Lessons from a minibinder designed against a C-type lectin domain protein

The target, a C-type lectin domain-containing protein from Clytia hemisphaerica (possibly a single domain of it): MHRVDAVAVFSMIFMIGVGCSKPTVIYRLYSLQRYVVYTDKVDWFKAERNCKRIGGELLTINDKKEHDFIFKVLKKKFALDEYWIGLNDIAKDFEFVWSGQPKKFVGYVLLCGSGRHDTSDPHCFAAHIWNGMCLCHKLCSYRKAYICENRKPLKLKART

The starting binder, 64 residues long: MKYKIKPYEDEGFVILDITLDGDTFTVILGDDVEMQEDGSVELSDEALEYILSDLEQIKKFEHE

Structure prediction before any mutation:
Amino acid sequence: MHRVDAVAVFSMIFMIGVGCSKPTVIYRLYSLQRYVVYTDKVDWFKAERNCKRIGGELLTINDKKEHDFIFKVLKKKFALDEYWIGLNDIAKDFEFVWSGQPKKFVGYVLLCGSGRHDTSDPHCFAAHIWNGMCLCHKLCSYRKAYICENRKPLKLKART
Amino acid sequence: MKYKIKPYEDEGFVILDITLDGDTFTVILGDDVEMQEDGSVELSDEALEYILSDLEQIKKFEHE
Repeated sequence: MHRVDAVAVFSMIFMIGVGCSKPTVIYRLYSLQRYVVYTDKVDWFKAERNCKRIGGELLTINDKKEHDFIFKVLKKKFALDEYWIGLNDIAKDFEFVWSGQPKKFVGYVLLCGSGRHDTSDPHCFAAHIWNGMCLCHKLCSYRKAYICENRKPLKLKART
Repeated sequence: MKYKIKPYEDEGFVILDITLDGDTFTVILGDDVEMQEDGSVELSDEALEYILSDLEQIKKFEHE
């Protein structure tokens, strides 16, 4: 067991504008889940490609516990209101799937409002953080922050 | 590899500011890790190695 103690502290507020900002990484160590939050705004397809490049997929929400955890982190630690996730009906209207998951995978889906298409041909979903903590139907061409997930543990042995 | 870890708690989250070869990452540990009363965080060797290896992969991707 490593003990990780506080070390030297420094203020970088005058220097952080140089552009070495790293994404925030979230680990649920016992469930072996890793999430990476990117705050740069891209369309849904670019977000999907970026997540695959780091060995993952856009976020899939498996159950209510994961939903509540992720939305709490996003609400408390980030300023943005909407983030691209894996839910979409790109291939067939009203047939919702999670990118990178089997077609029959359901997960946990709490839709904003009526869940109707309120704009011409929206096929992608964003997590909407404030006022509902729900999944909103949006045009895939919109540029938003996004969340990647990786469920494959490293070749390390899982602990019980 | 050279790293420094600064643990702290914020908004009920245990957070690690990890500096890895000059780059600083914000790492949020989930609801399954608690901070000790003396301000330390205990991680298994496997968990620490996994995190550091994962951050190196993310860092490498950003340079491509």

The site centred on a target strand that included Thr24 to Tyr27. In the starting model, the binder's third strand paired with it through backbone hydrogen bonds. On one side, the binder's helix lay over target Tyr27, Arg34, Arg53 and Ile54. On the other, binder residues 10 to 13 met a target helix bearing Lys72, Val73, Lys76 and Lys77. Target Lys22 and the target's N-terminal residues offered further contacts.

Every statement about binding here is a prediction drawn from a modelled interface, and neither structures nor outcomes were measured. Each trial made one or more replacements in the incumbent, the best binder so far, and was compared with it.

Trial 1. The replacements p.Glu11Arg and p.Asp54Glu were made together. Glu11, in a loop, had formed a salt bridge with target Lys76. Asp54, in the helix, had hydrogen-bonded to target Tyr27 and formed a salt bridge with target Arg34. The variant was less likely to bind, by the model, and was dropped. It could not be placed reliably on the target, so its contacts were unknown. Arginine may have been repelled by the target's lysines, or the longer glutamate may have fitted poorly, but the trial could not separate these possibilities.

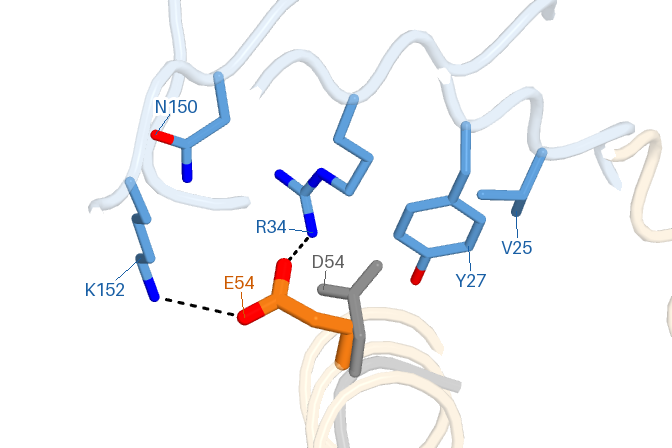
Close-up of p.Asp54Glu near target Val25, Tyr27 and Arg34, with the old side chain in gray, the new one in orange and target residues in blue. Here and below, any dashes link polar atoms that lie close in one sampled model; the description keeps to bonds found in a majority of the models.

Trial 2. The replacement p.Ile28Pro fell in the third strand. Ile28 had rested against target Thr24, Ile26 and Lys77, while its backbone hydrogen-bonded to target Val25 and Tyr27. The change was predicted to destabilize the complex, and Ile28 stayed. Again no trustworthy binding arrangement emerged. Proline has no amide hydrogen to donate and restricts the backbone, so it probably disrupted the pairing of the strands.

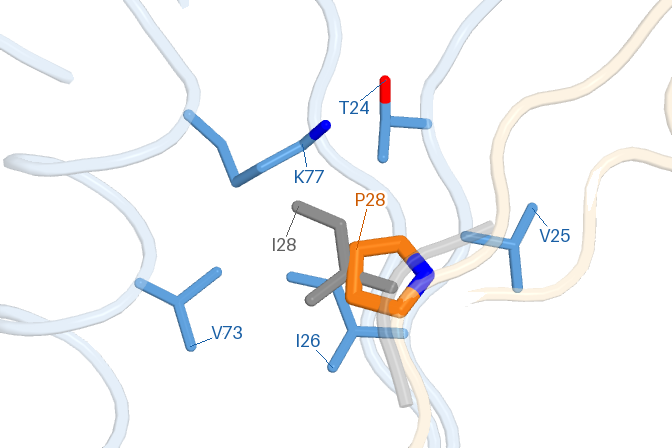
The replacement p.Ile28Pro beside target Thr24, Val25, Ile26 and Lys77.

Trial 3. With p.Asp54Ser, a small neutral side chain took the place of the aspartate that had engaged target Tyr27 and Arg34. This was expected to enhance affinity, and the variant became the incumbent. Ser54 kept the hydrogen bond to target Tyr27 but gave up the salt bridge. Binder Gln57 now hydrogen-bonded to target Arg34 and to the backbone of target Ile54, and also lay against that isoleucine. The smaller residue may have let the helix settle more closely, which would have outweighed the lost charge pair.

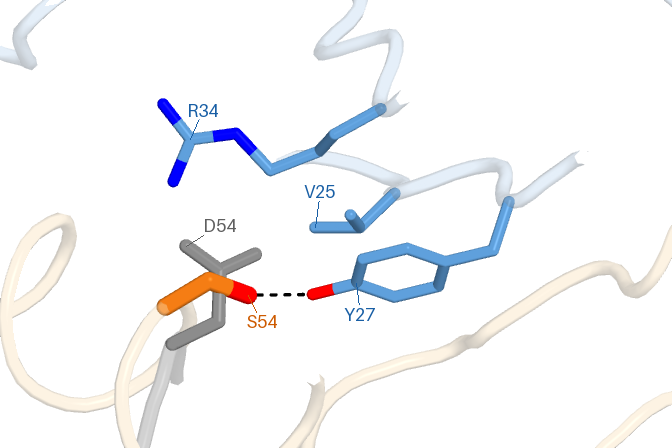
The replacement p.Asp54Ser with target Val25, Tyr27 and Arg34.

Trial 4. Next came p.Pro7Ala and p.Tyr50Trp. Pro7, in the first strand, had made no lasting contact with the target, whereas Tyr50, in the helix, had touched target Tyr27, Lys152 and Pro153. The pair was predicted to stabilize the complex, and both were carried forward. Ala7 also stayed clear of the target. Trp50 lay among target Tyr27, Leu29, Leu32, Gln33, Arg34 and Lys152, although binder Leu55 lost touch with target Val25. The broad indole ring plausibly filled this hollow better than tyrosine had, but a contribution from Ala7 could not be excluded.

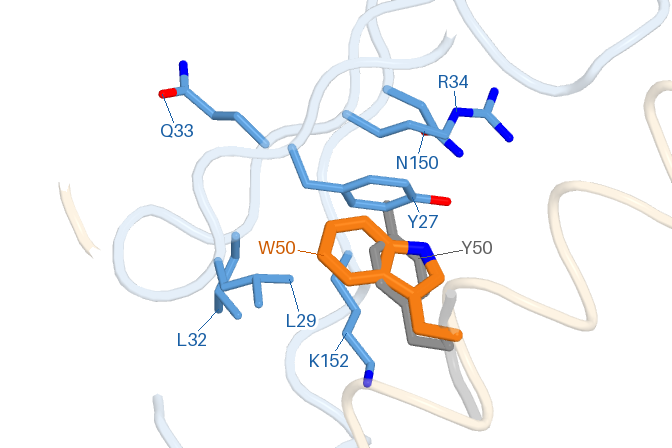
The replacement p.Tyr50Trp among target Tyr27, Leu29, Leu32, Gln33, Arg34 and Lys152.

Trial 5. This variant combined p.Val41Leu in the fourth strand with p.Asp45Ile, p.Leu48Met and p.Ile51Leu in the helix. Of the old residues, only Ile51 had a steady contact in the incumbent, with target Tyr27. Affinity was expected to fall, so none was kept. Leu51 still met that tyrosine, and the other new residues made no lasting target contact. The contacts did not explain the loss, which may have arisen from packing within the binder.

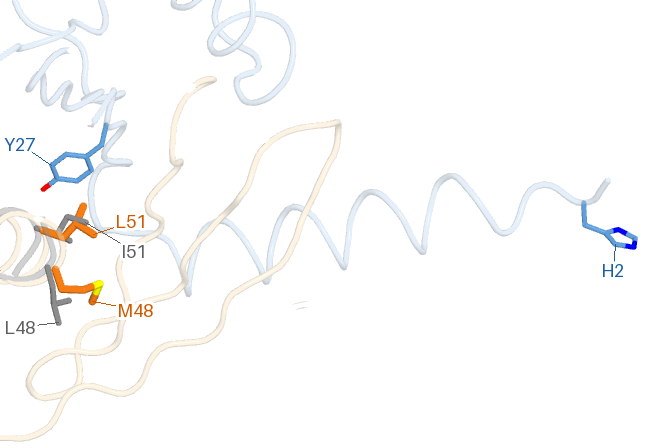
The replacements p.Ile51Leu and p.Leu48Met, shown with target His2 and Tyr27.

Trial 6. The replacement p.Val27Ile added a carbon to a third-strand side chain that had leaned on target Tyr27. Predicted affinity was essentially unchanged, and the incumbent stood. Ile27 reached target Val25 as well as Tyr27, while binder Leu29 slipped off the tyrosine. Either branched hydrophobic residue seemed to suit the position, with one contact perhaps offsetting the other.

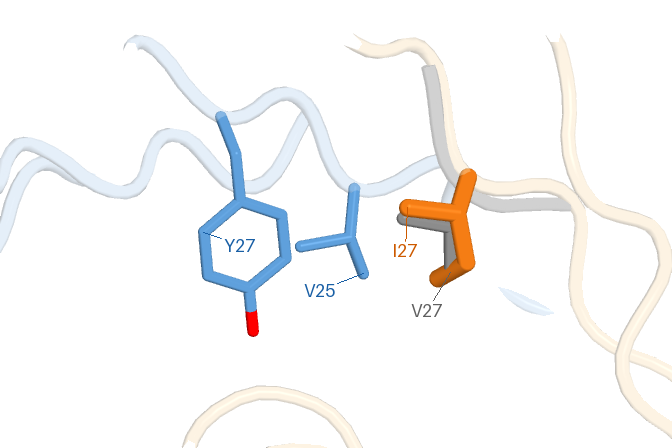
The replacement p.Val27Ile next to target Val25 and Tyr27.

Trial 7. Near the end of the helix, p.Glu62Gln removed the charge from a residue that had formed a salt bridge with target Lys22. By the model, the variant was about as likely to bind as the incumbent, and it was not adopted. Gln62 still lay against that lysine and hydrogen-bonded to the backbone of target Ser21. Either the new bond compensated, or the salt bridge had been worth little.

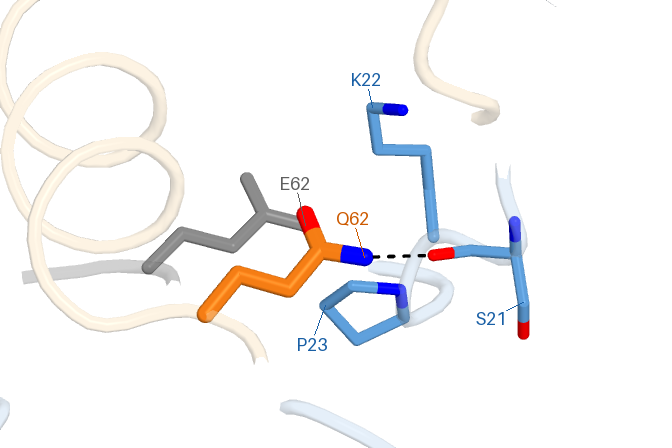
The replacement p.Glu62Gln near target Ser21, Lys22 and Pro23.

Trial 8. The replacement p.Glu11Asp shortened a loop residue that by now only grazed target Lys76. The predicted stability of the complex hardly moved, and Glu11 was retained. Asp11 touched target Lys76 and Lys77 and formed a salt bridge with the latter. Surface ion pairs compete with water, which may explain why this one brought no clear benefit.

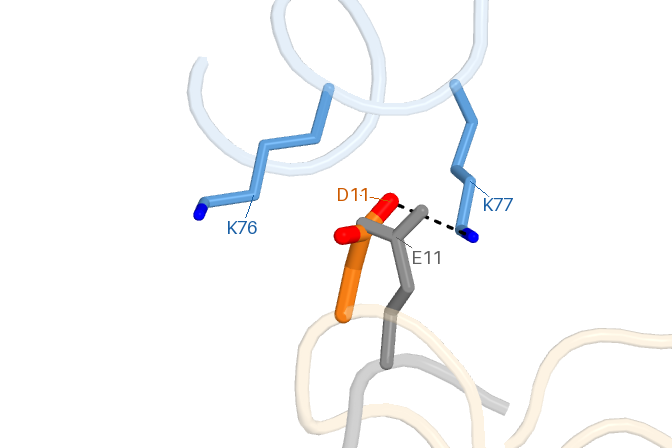
The replacement p.Glu11Asp facing target Lys76 and Lys77.

Trial 9. Here p.Asp23Glu accompanied p.Trp50Tyr. Asp23, in the third strand, had formed a salt bridge with target Lys22, and Trp50 had occupied the hollow between target Tyr27, Leu32 and Arg34. Together they were predicted to destabilize the complex and were set aside. Glu23 preserved the salt bridge. Tyr50 kept target Tyr27 but otherwise met target Pro153, Leu154 and Leu156, and binder Leu55 regained target Val25. The emptied hollow was the likelier cause, in keeping with trial 4, although neither replacement was tested alone.

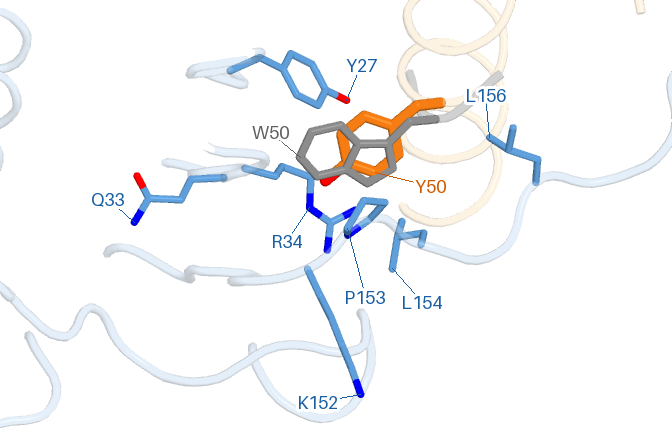
The replacement p.Trp50Tyr with target Tyr27, Gln33, Arg34, Pro153, Leu154 and Leu156.

Trial 10. The replacements were p.Val27Lys, p.Gly39Leu, p.Ser54Glu and p.Glu64Val. Val27 had touched target Tyr27, and Ser54 had hydrogen-bonded in this incumbent to both target Tyr27 and Arg34. Gly39 and Glu64, both in loops, had no steady target partners. The model made this variant far less likely to bind, and it was discarded. No dependable complex was obtained. Burying a lysine at position 27 could have been costly, as could losing a flexible glycine. Glu54 had also appeared in trial 1, but neither trial isolated it.

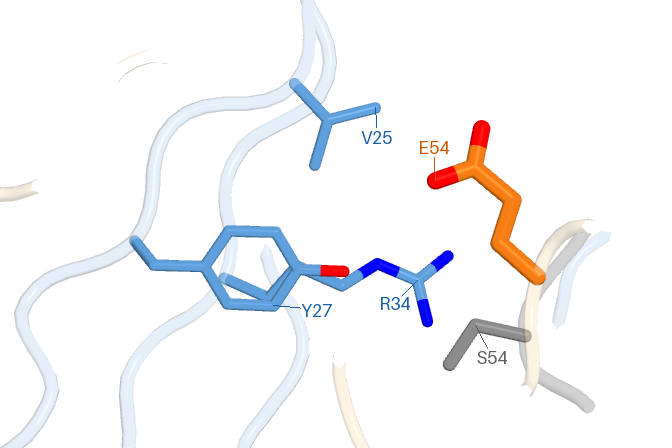
The replacement p.Ser54Glu beside target Val25, Tyr27 and Arg34.

Trial 11. On its own, p.Trp50Leu put an aliphatic side chain where the indole had touched target Tyr27, Leu29, Leu32, Gln33, Arg34 and Lys152. It was expected to reduce affinity sharply, so Trp50 remained. Leu50 reached only target Tyr27, Pro153 and Leu154, and binder Leu29 lost its contact with the tyrosine. This single change showed that the position mattered greatly in the model. Greasiness alone was apparently not enough, since the hollow seemed to need a large, flat ring.

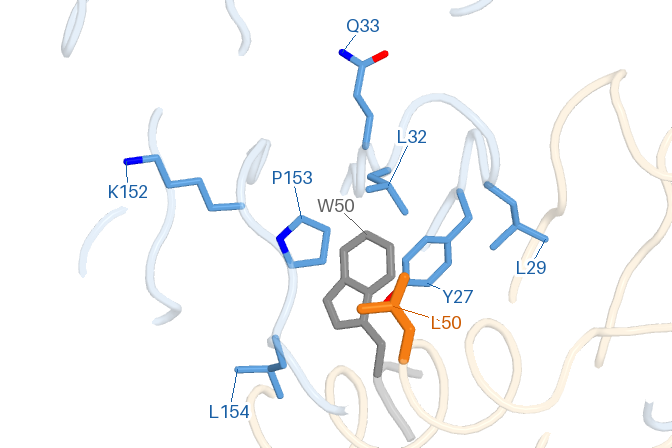
The replacement p.Trp50Leu among target Tyr27, Leu29, Leu32, Gln33, Pro153 and Leu154.

Trial 12. Lysines were introduced by p.Ile5Lys, in the first strand, and p.Met35Lys, in a loop. Neither old residue had been in steady contact with the target. The complex was predicted to be less stable, and the incumbent was kept. The lysines found no partners, yet binder Leu29 left target Tyr27 and binder Ala47 left target Leu29. The effect seemed indirect, perhaps through disturbed binder packing or added positive charge near a basic target surface.

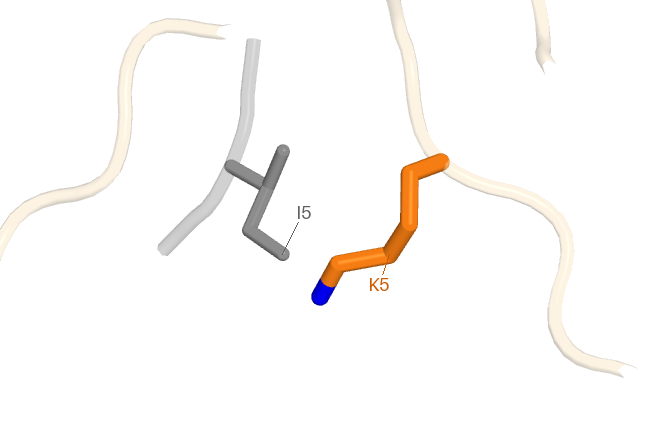
The replacement p.Ile5Lys, with the old binder laid onto the new pose and no target residue close enough to be drawn.

Trial 13. The variant carried p.Phe13Asp and p.Thr26Trp. Phe13, in the second strand, had nestled against target Lys72, Val73, Lys76 and Lys77. Thr26 had touched target Thr24 and made a backbone hydrogen bond with target Val25. Lower affinity was expected, and both were rejected. Asp13 formed salt bridges with target Lys76 and Lys77, and binder Asp10 gained a hydrogen bond to the latter, but contact with target Lys72 and Val73 vanished. Trp26 kept only the backbone bond. Lysine stems are nonpolar, so they may have been better served by a ring than by a countercharge, though Trp26 could equally have contributed to the loss.

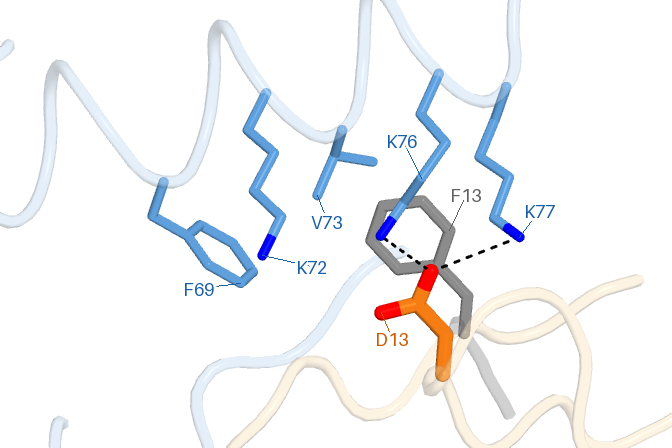
The replacement p.Phe13Asp against target Lys72, Val73, Lys76 and Lys77.

Trial 14. At the binder's C-terminus, p.Glu64Leu changed a residue with no lasting target contact. It made no appreciable difference to predicted affinity and was not taken up. Leu64 merely brushed target Arg53, and a chain end was probably too mobile to contribute much.

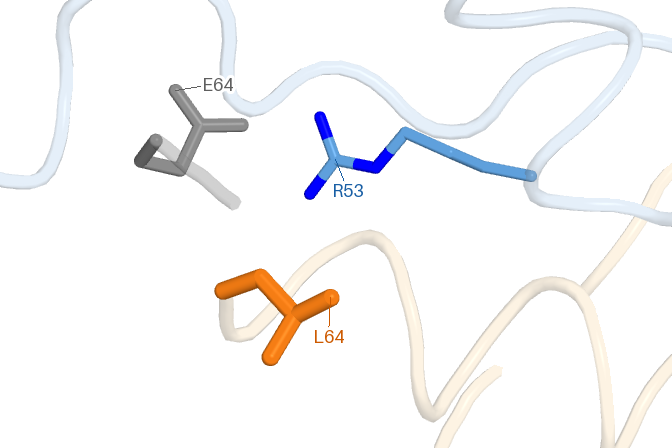
The replacement p.Glu64Leu near target Arg53, with the old binder laid onto the new pose.

Trial 15. The replacement p.Ile58Phe enlarged a helix residue that had sat against target Pro23 and Val36. Binding became less likely, by the model, and Ile58 was retained. Phe58 touched target Val25, Arg34, Val36 and Ile54, and binder Phe13 gained target Phe69. However, binder Thr26 and Leu29 lost their side-chain contacts with target Thr24 and Tyr27, respectively. The ring may have acted as a wedge, gaining local contact while loosening the fit along the paired strands.

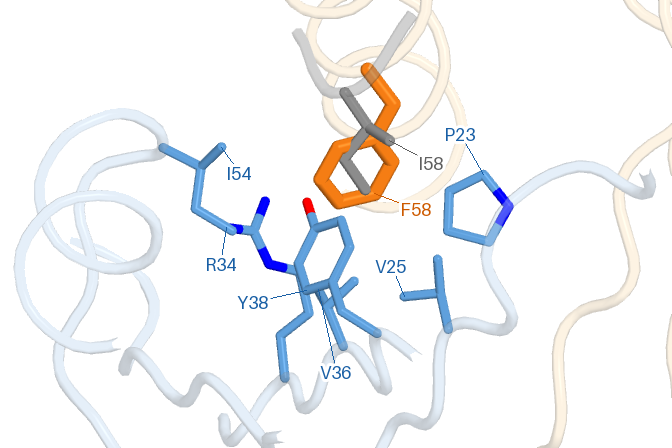
The replacement p.Ile58Phe among target Pro23, Val25, Arg34, Val36 and Ile54.

Trial 16. This trial joined p.Glu11Phe, p.Thr24Val, p.Ser54Asp and p.Glu62Leu. Glu11 and Thr24 had only skimmed target Lys76 and Lys22, respectively. Ser54 had hydrogen-bonded to target Tyr27 and Arg34, and Glu62 had paired with target Lys22. The set was predicted to destabilize the complex and went no further. Phe11 covered target Val73, Lys76 and Lys77, while binder Phe13 shifted from those lysines toward target Phe69 and binder Asp10 lost its salt bridge. Val24 remained marginal, Leu62 touched target Lys22 and Pro23, and Asp54 restored the salt bridge with target Arg34. Competition between the phenylalanines was one plausible cause, and the return to aspartate, already disfavored in trial 3, was another.

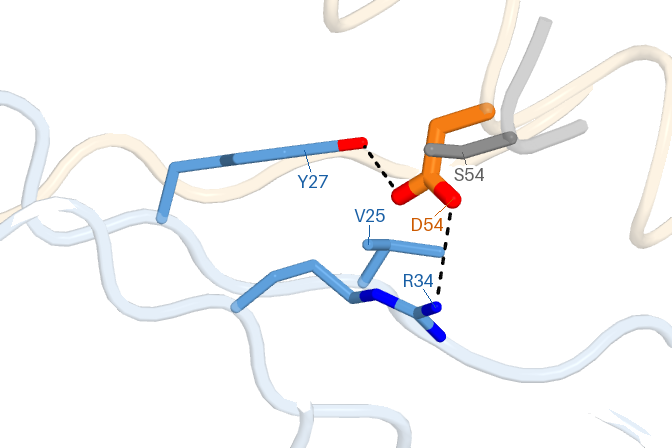
The replacement p.Ser54Asp with target Val25, Tyr27 and Arg34.

Trial 17. The replacements p.Phe13Asn, p.Ile28Met, p.Leu29Ala and p.Glu62Asn were tried together. Phe13 had lain on the target's lysine-rich helix, Ile28 against target Thr24, Ile26 and Lys77, and Leu29 against target Tyr27. Glu62 had paired with target Lys22. A large drop in affinity was expected, and the incumbent stayed. The model found no convincing placement for this binder. Altering several neighbouring hydrophobic contacts at once probably undermined the interface, but no single replacement could be blamed.

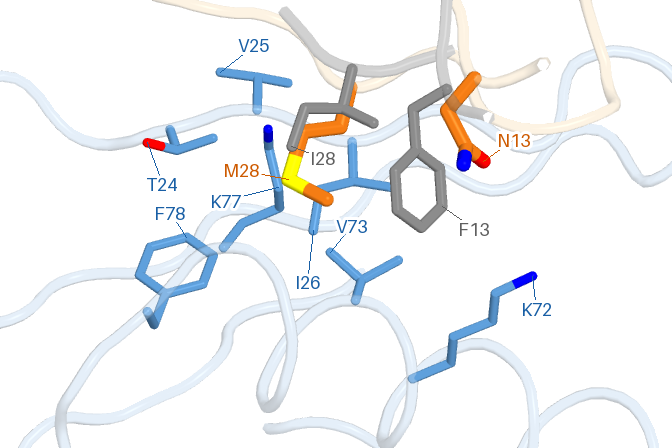
The replacements p.Ile28Met and p.Phe13Asn near target Thr24, Ile26, Val73 and Lys77, with the variant laid onto the earlier design's pose.

Trial 18. The variant contained p.Glu11Met, p.Asp23Glu, p.Gln57Met and p.Phe61Val. Glu11 had grazed target Lys76, and Asp23 had formed a salt bridge with target Lys22. In the helix, Gln57 had touched target Ile54 and hydrogen-bonded to its backbone, while Phe61 had rested on target Arg53 and Ile54. The combination was predicted to stabilize the complex and became the incumbent. Met11 lay along target Lys76, Glu23 kept the salt bridge, and Met57 touched target Ile54 without the hydrogen bond. Val61 kept both neighbours and added a backbone hydrogen bond with target Arg53, while binder Ser54 lost its close packing with target Arg34. Flexible nonpolar side chains and less bulk at position 61 may have improved the fit, but the credit belonged to the set as a whole.

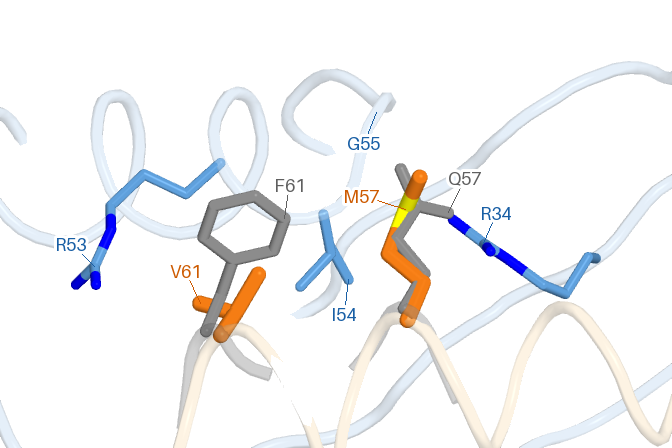
The replacements p.Gln57Met and p.Phe61Val beside target Arg34, Arg53, Ile54 and Gly55.

The variant from trial 18 was the best overall. It carried p.Pro7Ala, p.Glu11Met, p.Asp23Glu, p.Tyr50Trp, p.Asp54Ser, p.Gln57Met and p.Phe61Val. By the model, it was far more likely to bind than the starting design, and its interface was predicted with confidence.

The final binder: MKYKIKAYEDMGFVILDITLDGETFTVILGDDVEMQEDGSVELSDEALEWILSSLEMIKKVEHE

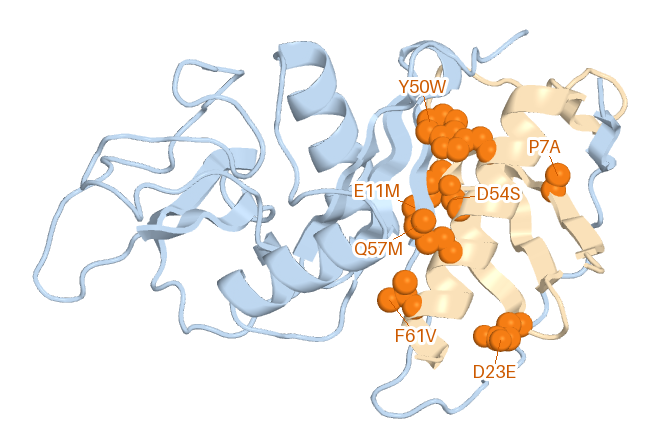
The whole final complex, with the target in pale blue, the binder in pale orange and side chains that differ from the start as orange spheres.

For this target, the predictions favored an unbroken strand at binder positions 26 to 30, paired with target Val25 and Tyr27, with valine or isoleucine at 27 and isoleucine at 28. Along the binder's helix, they favored tryptophan at 50 for the hollow beside target Tyr27, a small hydrogen-bonding serine at 54, and isoleucine over phenylalanine at 58. Support was less direct for phenylalanine at 13 against the target's lysine stems, and for methionines at 11 and 57 with valine at 61, since these were tested only in combinations. An acidic residue at binder position 23 consistently paired with target Lys22, while positions 62 and 64 tolerated the single changes tried.

The predictions argued against proline in the pairing strand, a smaller side chain at 50, extra bulk at 58 and, more tentatively, glutamate at 54 or added positive charge on the binder. Although the site was rich in lysine and arginine, they generally favored close fit over additional salt bridges.